Working through nanobody mutations against a bacterial acyl carrier protein

The target is a bacterial acyl carrier protein: MAENVEVEKEIVSIISEISGFEEEEITPDKNFFEDLEVDSIKAIEITVALEKKFKISVRDEDIPNITTIKQAVDLVNNLLNAKES
The binder is a nanobody (VHH), and its starting sequence is: QVQLQESGGGLVQAGGSLRLSCAASGSISYIFARGWYRQAPGKQRELVAAIWRYVPPMYANSVKGRFTISRDNAANTVYLQMNSLKPEDTAVYYCNVIQREEDREYNIYWGQGTQVTVSS

Co-folded model of the target and the binder:
């Protein structure tokens, strides 16, 4: 099971690999679309990587509404908690 | 299978405007997102604009305030209005569609491209 800090670190790593930005540039206040150039294709690629890494299923309508690291971490943790039940 | 056809490109003087169209046909189902990308000679393809179902459109910083993406769902067509064009906007412009399939997969379809040339 992933801890909150471990989840955040993995999410930042995945975003860094796909967006091309350094992990140090991927801070909690950055907007994925405006600041990190995460377009629709990259958003799908990030989502698929998260689903694979954490063994979760992300709803299509949630993908474009997740615009910050905090929101991504919250989503992943919520989905992991649902699996534990 | 989705086919995309771009149109509306051409030669225009700096400061001018063009409107690109991208019509989708074929086996159209749930379209998650549509976008415009461009590729100048010797450069990598880059995002210009994207339109999603649930959020405001996104734009590359280099075109923000000058370009507007819009759609006509009845015509399965997306548009790119390009105003205040600059020579650095010269590129082949490609549209794409990201379609959600019934098997929980996403497919990405690309058009063949339309040339936009902006003279100084």
């Amino acid at each position: 099971m992933a801890e909150n800090v471990e989840v955040e670190k993995e999410i930042v790593s995945i975003i860094s690999e796909i967006s091309g930005f350094e992990e140090e540039e991927i801070t909690p206040d950055k907007n994925f679309f405006e600041d990190l150039e995460v377009d629709s294709i990259k958003a799908i690629e990030i989502t698929v990587a998260l689903e694979k890494k954490f063994k979760i299923s992300v709803r299509d309508e949630d993908i474009p509404n997740i615009t910050t690291i905090k929101q991504a971490v919250d989503l992943v943790n919520n989905l992991l908690n649902a699996k534990e039940s | 299978q989705v086919q995309l056809q771009e149109s509306g490109g051409g030669l225009v003087q700096a400061g001018g405007s063009l409107r690109l169209s991208c019509a989708a046909s074929g086996s159209i189902s749930y379209i998650f997102a549509r976008g415009w990308y461009r590729q100048a000679p010797g450069k990598q393809r880059e995002l210009v604009a994207a339109i999603w179902r649930y959020v405001p459109p996104m734009y590359a910083n280099s075109v923000k305030g000058r370009f507007t993406i819009s759609r006509d769902n009845a015509a399965n067509t997306v548009y790119l209005q390009m105003n205040s064009l600059k020579p650095e906007d010269t590129a082949v412009y490609y549209c794409n569609v990201i379609q959600r399939e019934e098997d929980r997969e996403y497919n990405i379809y690309w058009g063949q491209g339309t040339q936009v040339t902006v003279s100084s």
Nothing here was measured: the structures are computed models, and every change in binding is a prediction too.

The first candidate is Y106F, and this mutation is predicted to make no real difference to binding. Position 106, counting straight along the chain, is in CDR3. In the starting design Tyr106 lies against the target's Ile44 and hydrogen-bonds to its Asp60. Phe106 has no hydroxyl, so that hydrogen bond goes, but the ring stays on Ile44 and also reaches Ile63. The likely reading is that the added greasy contact makes up for the lost polar one. The starting design remains the running best.

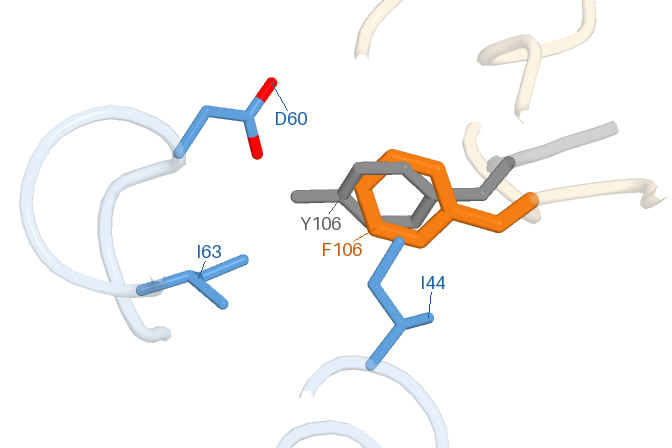
Close-up of Y106F with the target's Ile44, Asp60 and Ile63; the old side chain is gray, the new one orange and the target's residues blue. In every panel, a dashed line is a polar contact in that particular model; the discussion ignores those that don't recur across predictions.

Next comes E102P, also in CDR3. It seems that this mutation, when placed in the running best, is inconsequential for predicted binding. Glu102 has no steady contact with the target, and neither does Pro102. The one recorded shift is at a neighbor: the binder's Arg100 no longer lies snugly against Asp60. Swapping a charged residue for a rigid one probably matters little here because the side chain isn't used at the interface. The running best is unchanged.

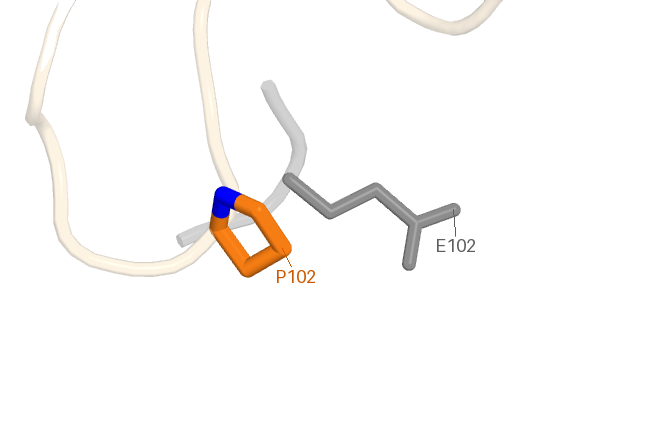
Close-up of E102P, where no target residue is close enough to be drawn.

The third candidate is I108V, near the end of CDR3. Of the two, the running best and the I108V variant, neither is predicted to be the better binder of the target. Ile108 rests on the target's Ile41, and Val108 does the same. Valine is slightly smaller but still hydrophobic, which probably explains why the swap is tolerated. The starting design still stands.

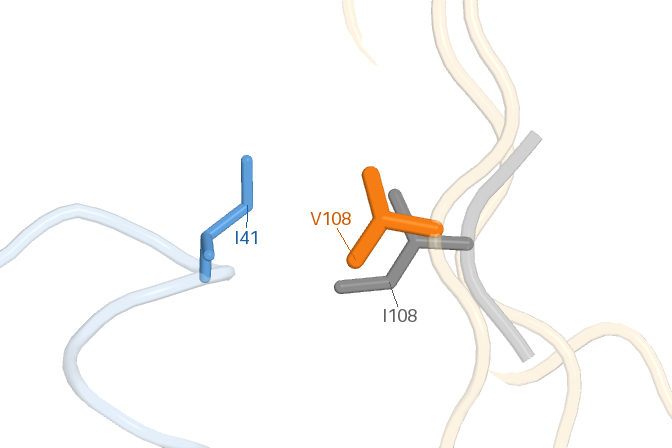
Close-up of I108V with the target's Ile41.

N96S/Y106F pairs a new CDR3 mutation with one already seen. Binding is predicted to hold steady versus the running best. Asn96 only grazes the target's Ile41, and Ser96 has no lasting contact at all. Phe106 again gives up the hydrogen bond to Asp60 while touching Ile44 and Ile63, and Arg100 loses its packing against Asp60. With so little resting on Asn96 in the model, a small polar replacement plausibly costs little. The pair isn't carried forward.

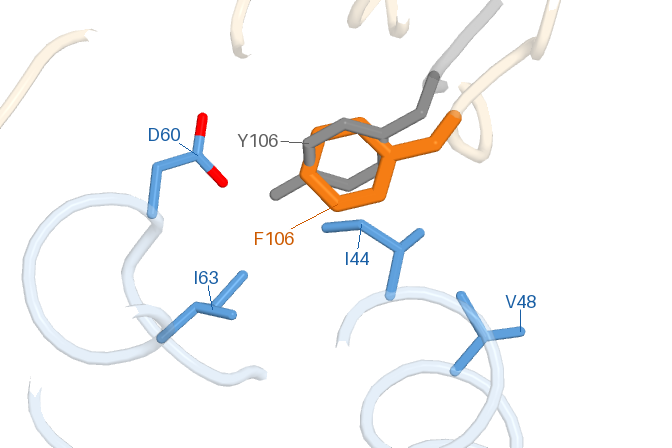
Close-up of Y106F from this pair, with the target's Ile44, Val48, Asp60 and Ile63.

Now to CDR1, with F32I. This mutation is predicted to improve binding. Phe32 touches four target residues: Ile44, Asp60, Ile63 and Pro64. Ile32 keeps only Asp60, so a simple tally of its own contacts would point the other way. The gains are at its neighbors, as the binder's Trp52 now reaches Ile44 and Tyr106 reaches Val48. One inference is that the smaller side chain leaves those two aromatic residues more room on the hydrophobic surface. F32I becomes the running best.

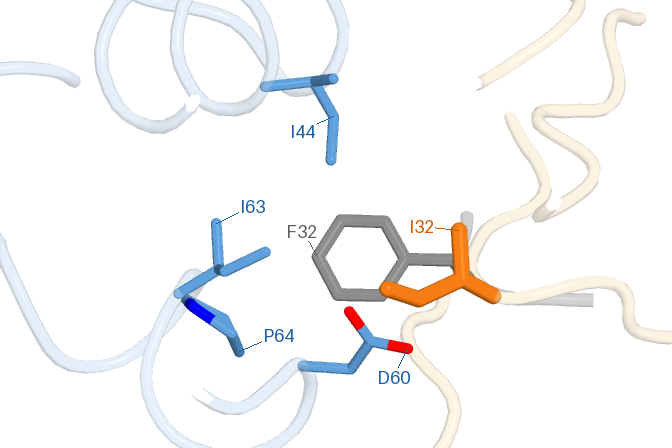
Close-up of F32I with the target's Ile44, Asp60, Ile63 and Pro64.

Y54K/I98F changes CDR2 and CDR3 together. It seems that the pair, when placed in the running best, is inconsequential for predicted binding. Tyr54 lies on the target's Asp60 and Glu61, whereas Lys54 hardly meets Glu61 and forms no salt bridge in the model. Phe98 holds on to Ile41 and Ile44 but drops Ser40. Around them, Trp52 loses its hydrogen bond to Ser40 and Ile108 leaves Ile41, while Tyr37 picks up hydrogen bonds to Ser40 and to the backbone of Ile41. These gains and losses may roughly cancel, though the pair can't show what either mutation does alone. F32I stays in place.

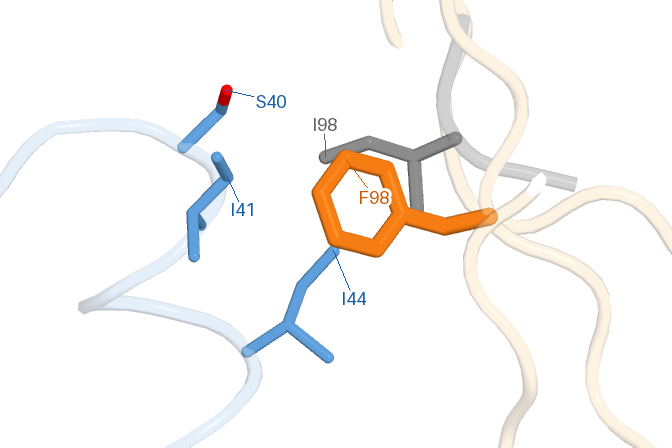
Close-up of I98F from this pair, with the target's Ser40, Ile41 and Ile44.

I32R/R100K puts a positive charge at position 32 and changes the residue that carries one at position 100. Of the two, the running best and the I32R/R100K variant, the better predicted binder is the running best. Arg32 does form a salt bridge with the target's Asp60 and touches Ile44. But Lys100 has no steady contact, where Arg100 had a salt bridge to that same Asp60. In effect the charge pairing has moved from one binder residue to another, which may be why the new salt bridge brings no net benefit. The two mutations came together, so the blame can't be assigned. The running best is kept.

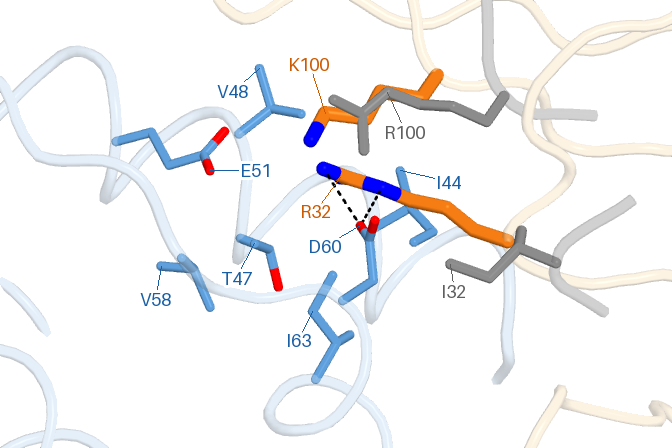
Close-up of I32R and R100K with the target's Ile44, Thr47, Val48, Glu51, Val58, Asp60 and Ile63.

W52K goes to the middle of CDR2, and binding is predicted to deteriorate sharply versus the running best. Trp52 is a busy residue: it hydrogen-bonds to the target's Ser40 and covers Ile44, Ile63 and Pro64. With Lys52 the model no longer settles on a reliable placement, so there are no new contacts worth reading. A flexible, charged chain is a poor stand-in for a broad aromatic one over a hydrophobic patch, which probably accounts for much of the predicted loss. The mutation is dropped.

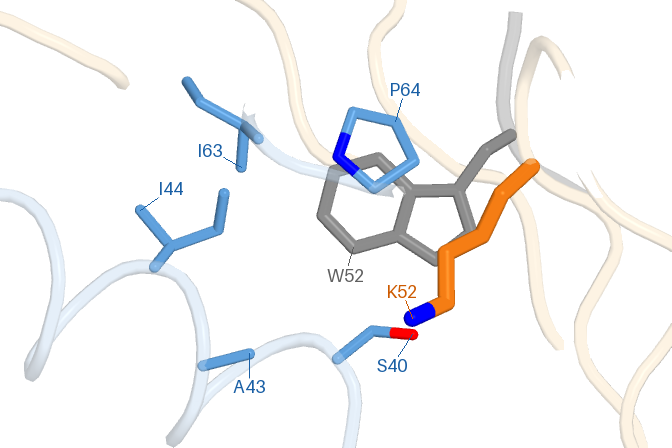
Close-up of W52K with the target's Ser40, Ala43, Ile44, Ile63 and Pro64.

Y54M returns to the edge of CDR2, and it is predicted to make no real difference to binding. Tyr54 touches the target's Asp60 and Glu61, and Met54 keeps just Glu61. Both target residues are acidic, and neither tyrosine nor methionine carries a charge to pair with them, so there may be little to lose in this exchange. The running best stays put.

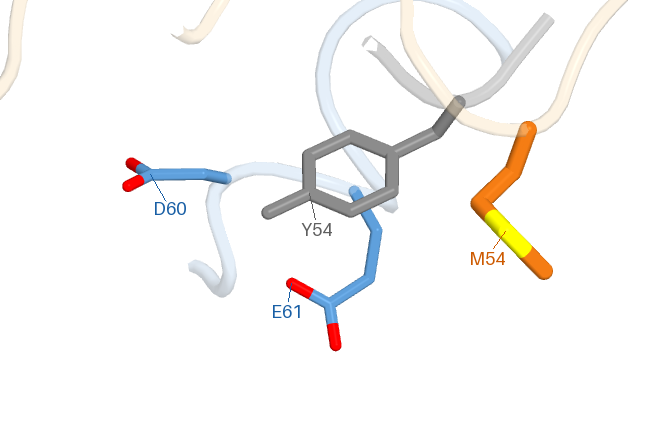
Close-up of Y54M with the target's Asp60 and Glu61.

I32L tries a close relative at the CDR1 position that changed earlier. It seems that this mutation, when placed in the running best, is inconsequential for predicted binding. Ile32 and Leu32 both lie against the target's Asp60, with no other shift recorded. The two side chains are the same size and similarly greasy, so a tie is unsurprising. Ile32 is retained.

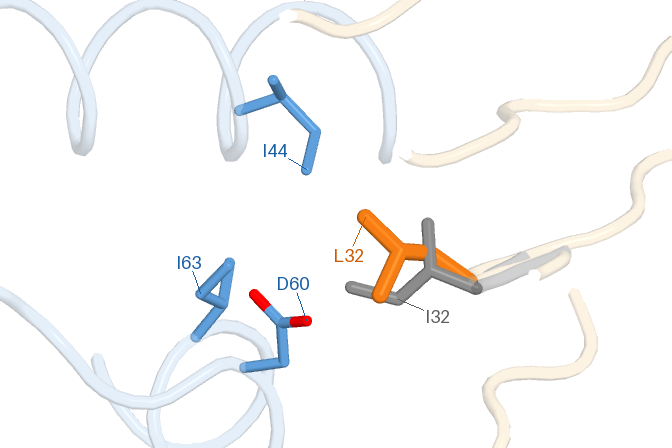
Close-up of I32L with the target's Ile44, Asp60 and Ile63.

R100S removes a charge from CDR3. Of the two, the running best and the R100S variant, neither is predicted to be the better binder. Arg100 makes a salt bridge with the target's Asp60, and the much shorter Ser100 makes a hydrogen bond to the same residue. Keeping a polar link to Asp60 may be enough here, even without the full charge pairing. Arg100 remains in the running best.

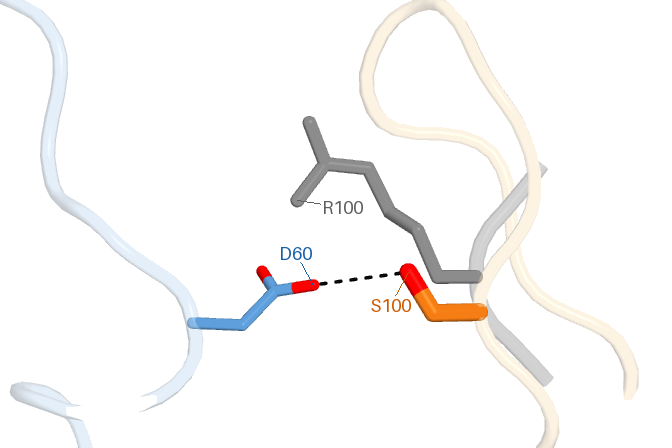
Close-up of R100S with the target's Asp60.

Y30H/Y106N replaces one tyrosine in CDR1 and another in CDR3. Binding is predicted to deteriorate versus the running best. Tyr30 only skims Asp60, and His30 has no steady contact. Tyr106 touches Ile44 and Val48 and hydrogen-bonds to Asp60, whereas Asn106 keeps only Ile44. Arg100 gains a salt bridge with Glu51 and a hydrogen bond to the backbone of Val58, yet the prediction still falls. The loss of an aromatic ring from the hydrophobic surface at 106 is a plausible cause, but the pair doesn't isolate it. Neither mutation is kept.

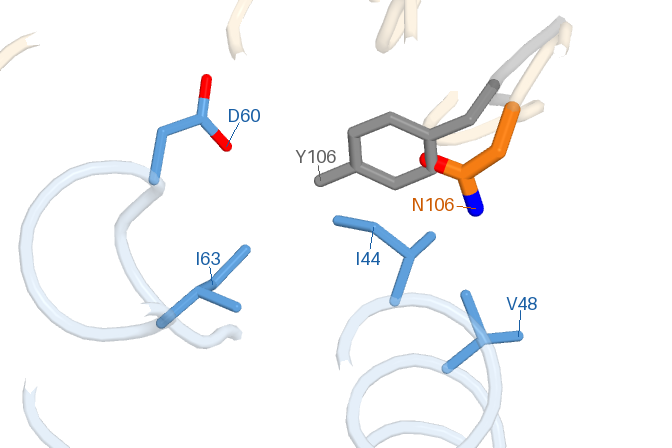
Close-up of Y106N from this pair, with the target's Ile44, Val48, Asp60 and Ile63.

A50R/N96M enlarges two side chains, one in CDR2 and one in CDR3. The pair is predicted to impair binding, and by a wide margin. Ala50 only brushes the target's Ser40 and Asn96 only brushes Ile41, and with both replaced the model finds no dependable placement. Both positions sit close to the target, so the added bulk may simply not fit. Which of the two does the damage is unknown. The running best is untouched.

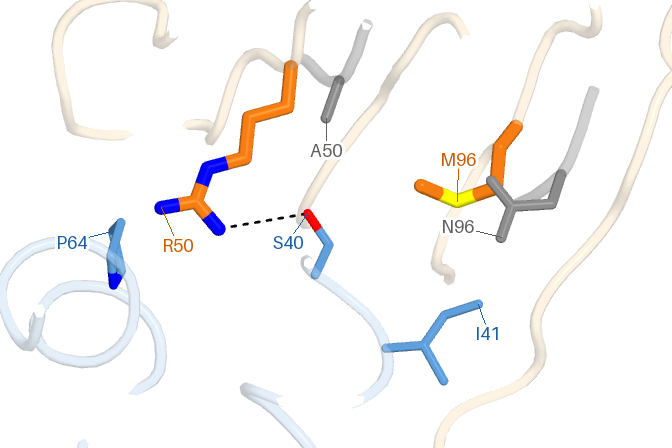
Close-up of A50R and N96M with the target's Ser40, Ile41 and Pro64.

Y59H/R104N covers CDR2 and CDR3. It seems that the pair, when placed in the running best, is inconsequential for predicted binding. Tyr59 and His59 each make only a passing contact with the target's Phe33. Arg104 has a salt bridge with Glu51, and Asn104, which carries no charge, has no steady contact. Trp52 gains Ala43 in the meantime. Judging by this pair, the salt bridge to Glu51 may contribute little in this background. No change is carried forward.

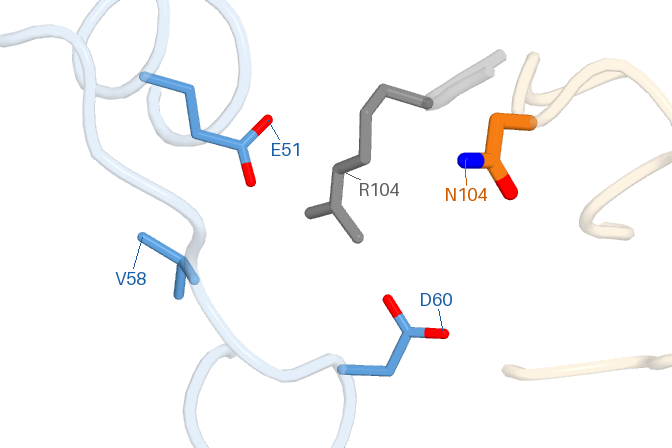
Close-up of R104N from this pair, with the target's Glu51, Val58 and Asp60.

Y54T/Y106F trims CDR2 and brings phenylalanine back to position 106. Of the two, the running best and the Y54T/Y106F variant, the better predicted binder is the variant. Tyr54 lies on Asp60 and Glu61, while Thr54 scarcely meets Glu61. Phe106 keeps Ile44 and Val48 and gives up the hydrogen bond to Asp60. Elsewhere Tyr30 settles on Asp60, Tyr37 on Ile41 and Trp52 on Ala43, although Trp52 loses its hydrogen bond to Ser40. Those new neighboring contacts may be what helps, but the credit can't be divided between the two mutations. Both join F32I in the running best.

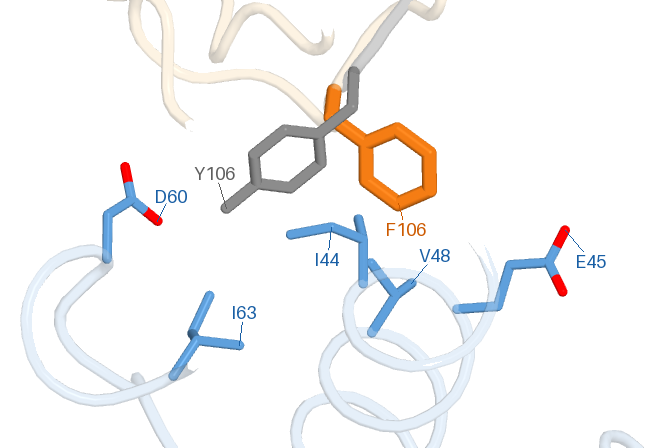
Close-up of Y106F from this pair, with the target's Ile44, Glu45, Val48, Asp60 and Ile63.

N96A takes the polar group off a CDR3 residue, and binding is predicted to deteriorate versus the running best. Asn96 barely meets the target's Ile41, and Ala96 has no steady contact, so the direct loss is small. More changes at a distance: Tyr37 loses its hydrogen bond to Asp39, Trp52 leaves Ala43 and Met58 leaves Phe33, while Thr54 gains Glu61. The contacts don't show why this residue would affect the others. Asn96 is kept.

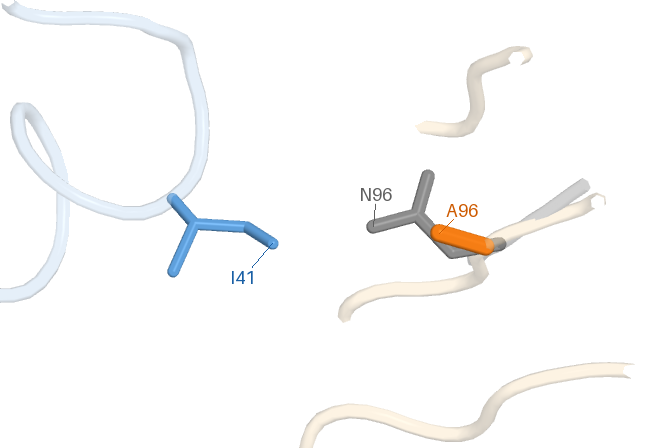
Close-up of N96A with the target's Ile41.

I32L gets a second look, now alongside Thr54 and Phe106. It is again predicted to make no real difference to binding. Leu32 touches Ile44 as well as Asp60, where Ile32 has only Asp60. Arg104 also gains salt bridges with Glu51 and Asp60, plus a hydrogen bond to the backbone of Val58. That is a richer set of contacts with no predicted payoff, and the model doesn't say why. Ile32 stays.

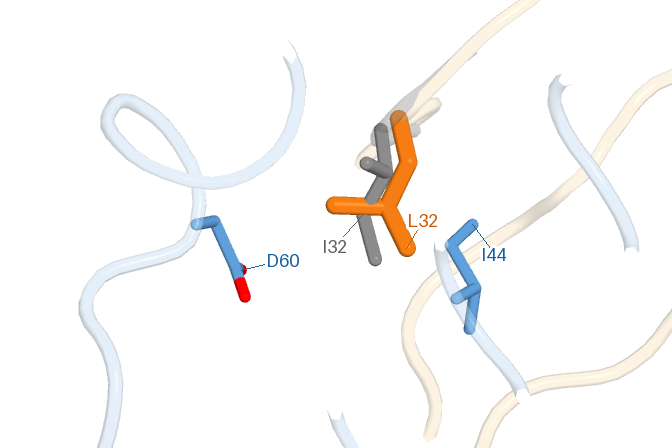
Close-up of I32L in the newer background, with the target's Ile44 and Asp60.

Y30N is another CDR1 mutation. It seems that Y30N, when placed in the running best, is inconsequential for predicted binding. Tyr30 lies on the target's Asp60, and the smaller Asn30 makes no steady contact. Trp52 regains its hydrogen bond to Ser40 and Thr54 reaches Glu61, but Tyr37 loses its hydrogen bond to Asp39 and Trp52 leaves Ala43. The exchanges may balance out. Tyr30 is retained.

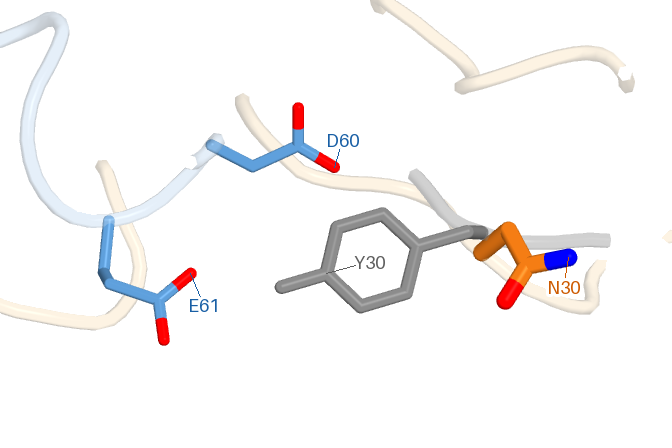
Close-up of Y30N with the target's Asp60 and Glu61.

A33V adds a little bulk next door in CDR1. Of the two, the running best and the A33V variant, the better predicted binder is the variant. Ala33 only grazes the target's Ser40, while Val33 sits firmly against it. Arg104 gains a salt bridge with Glu51 and a hydrogen bond to the backbone of Val58. Against that, Tyr37 loses its hydrogen bond to Asp39, Trp52 leaves Ala43 and Ile98 leaves Ser40. A slightly larger hydrophobic side chain probably fills space that alanine leaves open. A33V is carried forward.

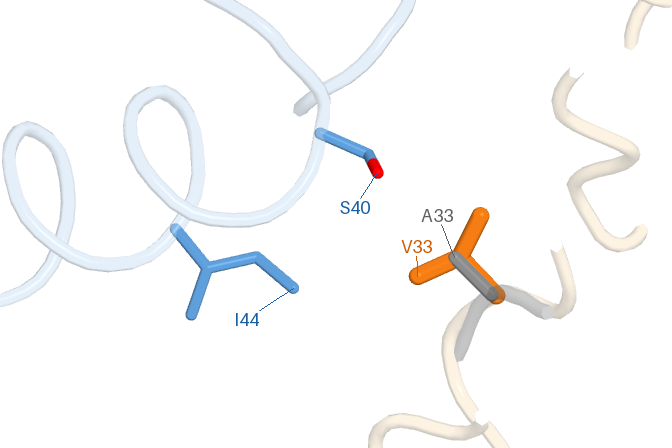
Close-up of A33V with the target's Ser40 and Ile44.

That makes the overall best the design with F32I, A33V, Y54T and Y106F. It is predicted to bind far better than the starting design, though the model of its interface is only moderately confident. Its sequence is: QVQLQESGGGLVQAGGSLRLSCAASGSISYIIVRGWYRQAPGKQRELVAAIWRTVPPMYANSVKGRFTISRDNAANTVYLQMNSLKPEDTAVYYCNVIQREEDREFNIYWGQGTQVTVSS

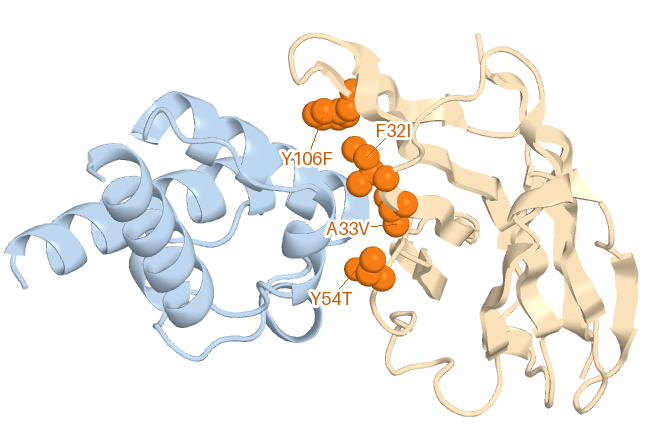
The whole final complex, with the target in pale blue, the binder in pale orange and the side chains that differ from the start as orange spheres.

So what does this target want from a binder? In the models it offers a hydrophobic patch (Ile41, Ile44, Val48, Ile63 and Pro64) edged with acidic residues such as Asp39, Glu51 and Asp60. The predictions favor covering the patch first. Trp52 is the clearest anchor: keep it aromatic, and avoid lysine there. Position 106 favors an aromatic ring, since tyrosine and phenylalanine are predicted to tie when swapped alone in the starting design. Asparagine looks risky there, though it was tried only together with Y30H. At 98 and 108, hydrophobic side chains rest on the patch, and modest changes of size appear tolerated, with Phe98 tried only as part of a pair.

In CDR1, position 32 favors a mid-sized aliphatic residue. Isoleucine is predicted to beat phenylalanine and to tie with leucine, while arginine is predicted to do worse, though only as part of a pair. Position 33 favors valine over alanine.

For the acidic edge, Arg100 and Arg104 are reasonable choices, but the predictions don't make either charge essential. Ser100 is predicted to hold even, and so is Asn104 alongside Y59H. Position 54 looks forgiving, and its threonine earned its place only in company with Phe106.

Finally, be careful with residues that seem idle. Asn96 hardly touches the target, yet alanine there is predicted to hurt. Serine was predicted to be tolerated in an earlier background alongside Y106F, and methionine to do very badly alongside A50R. The predictions favor leaving Asn96 and Ala50 alone, and judging a mutation by what its neighbors do as well as by its own contacts.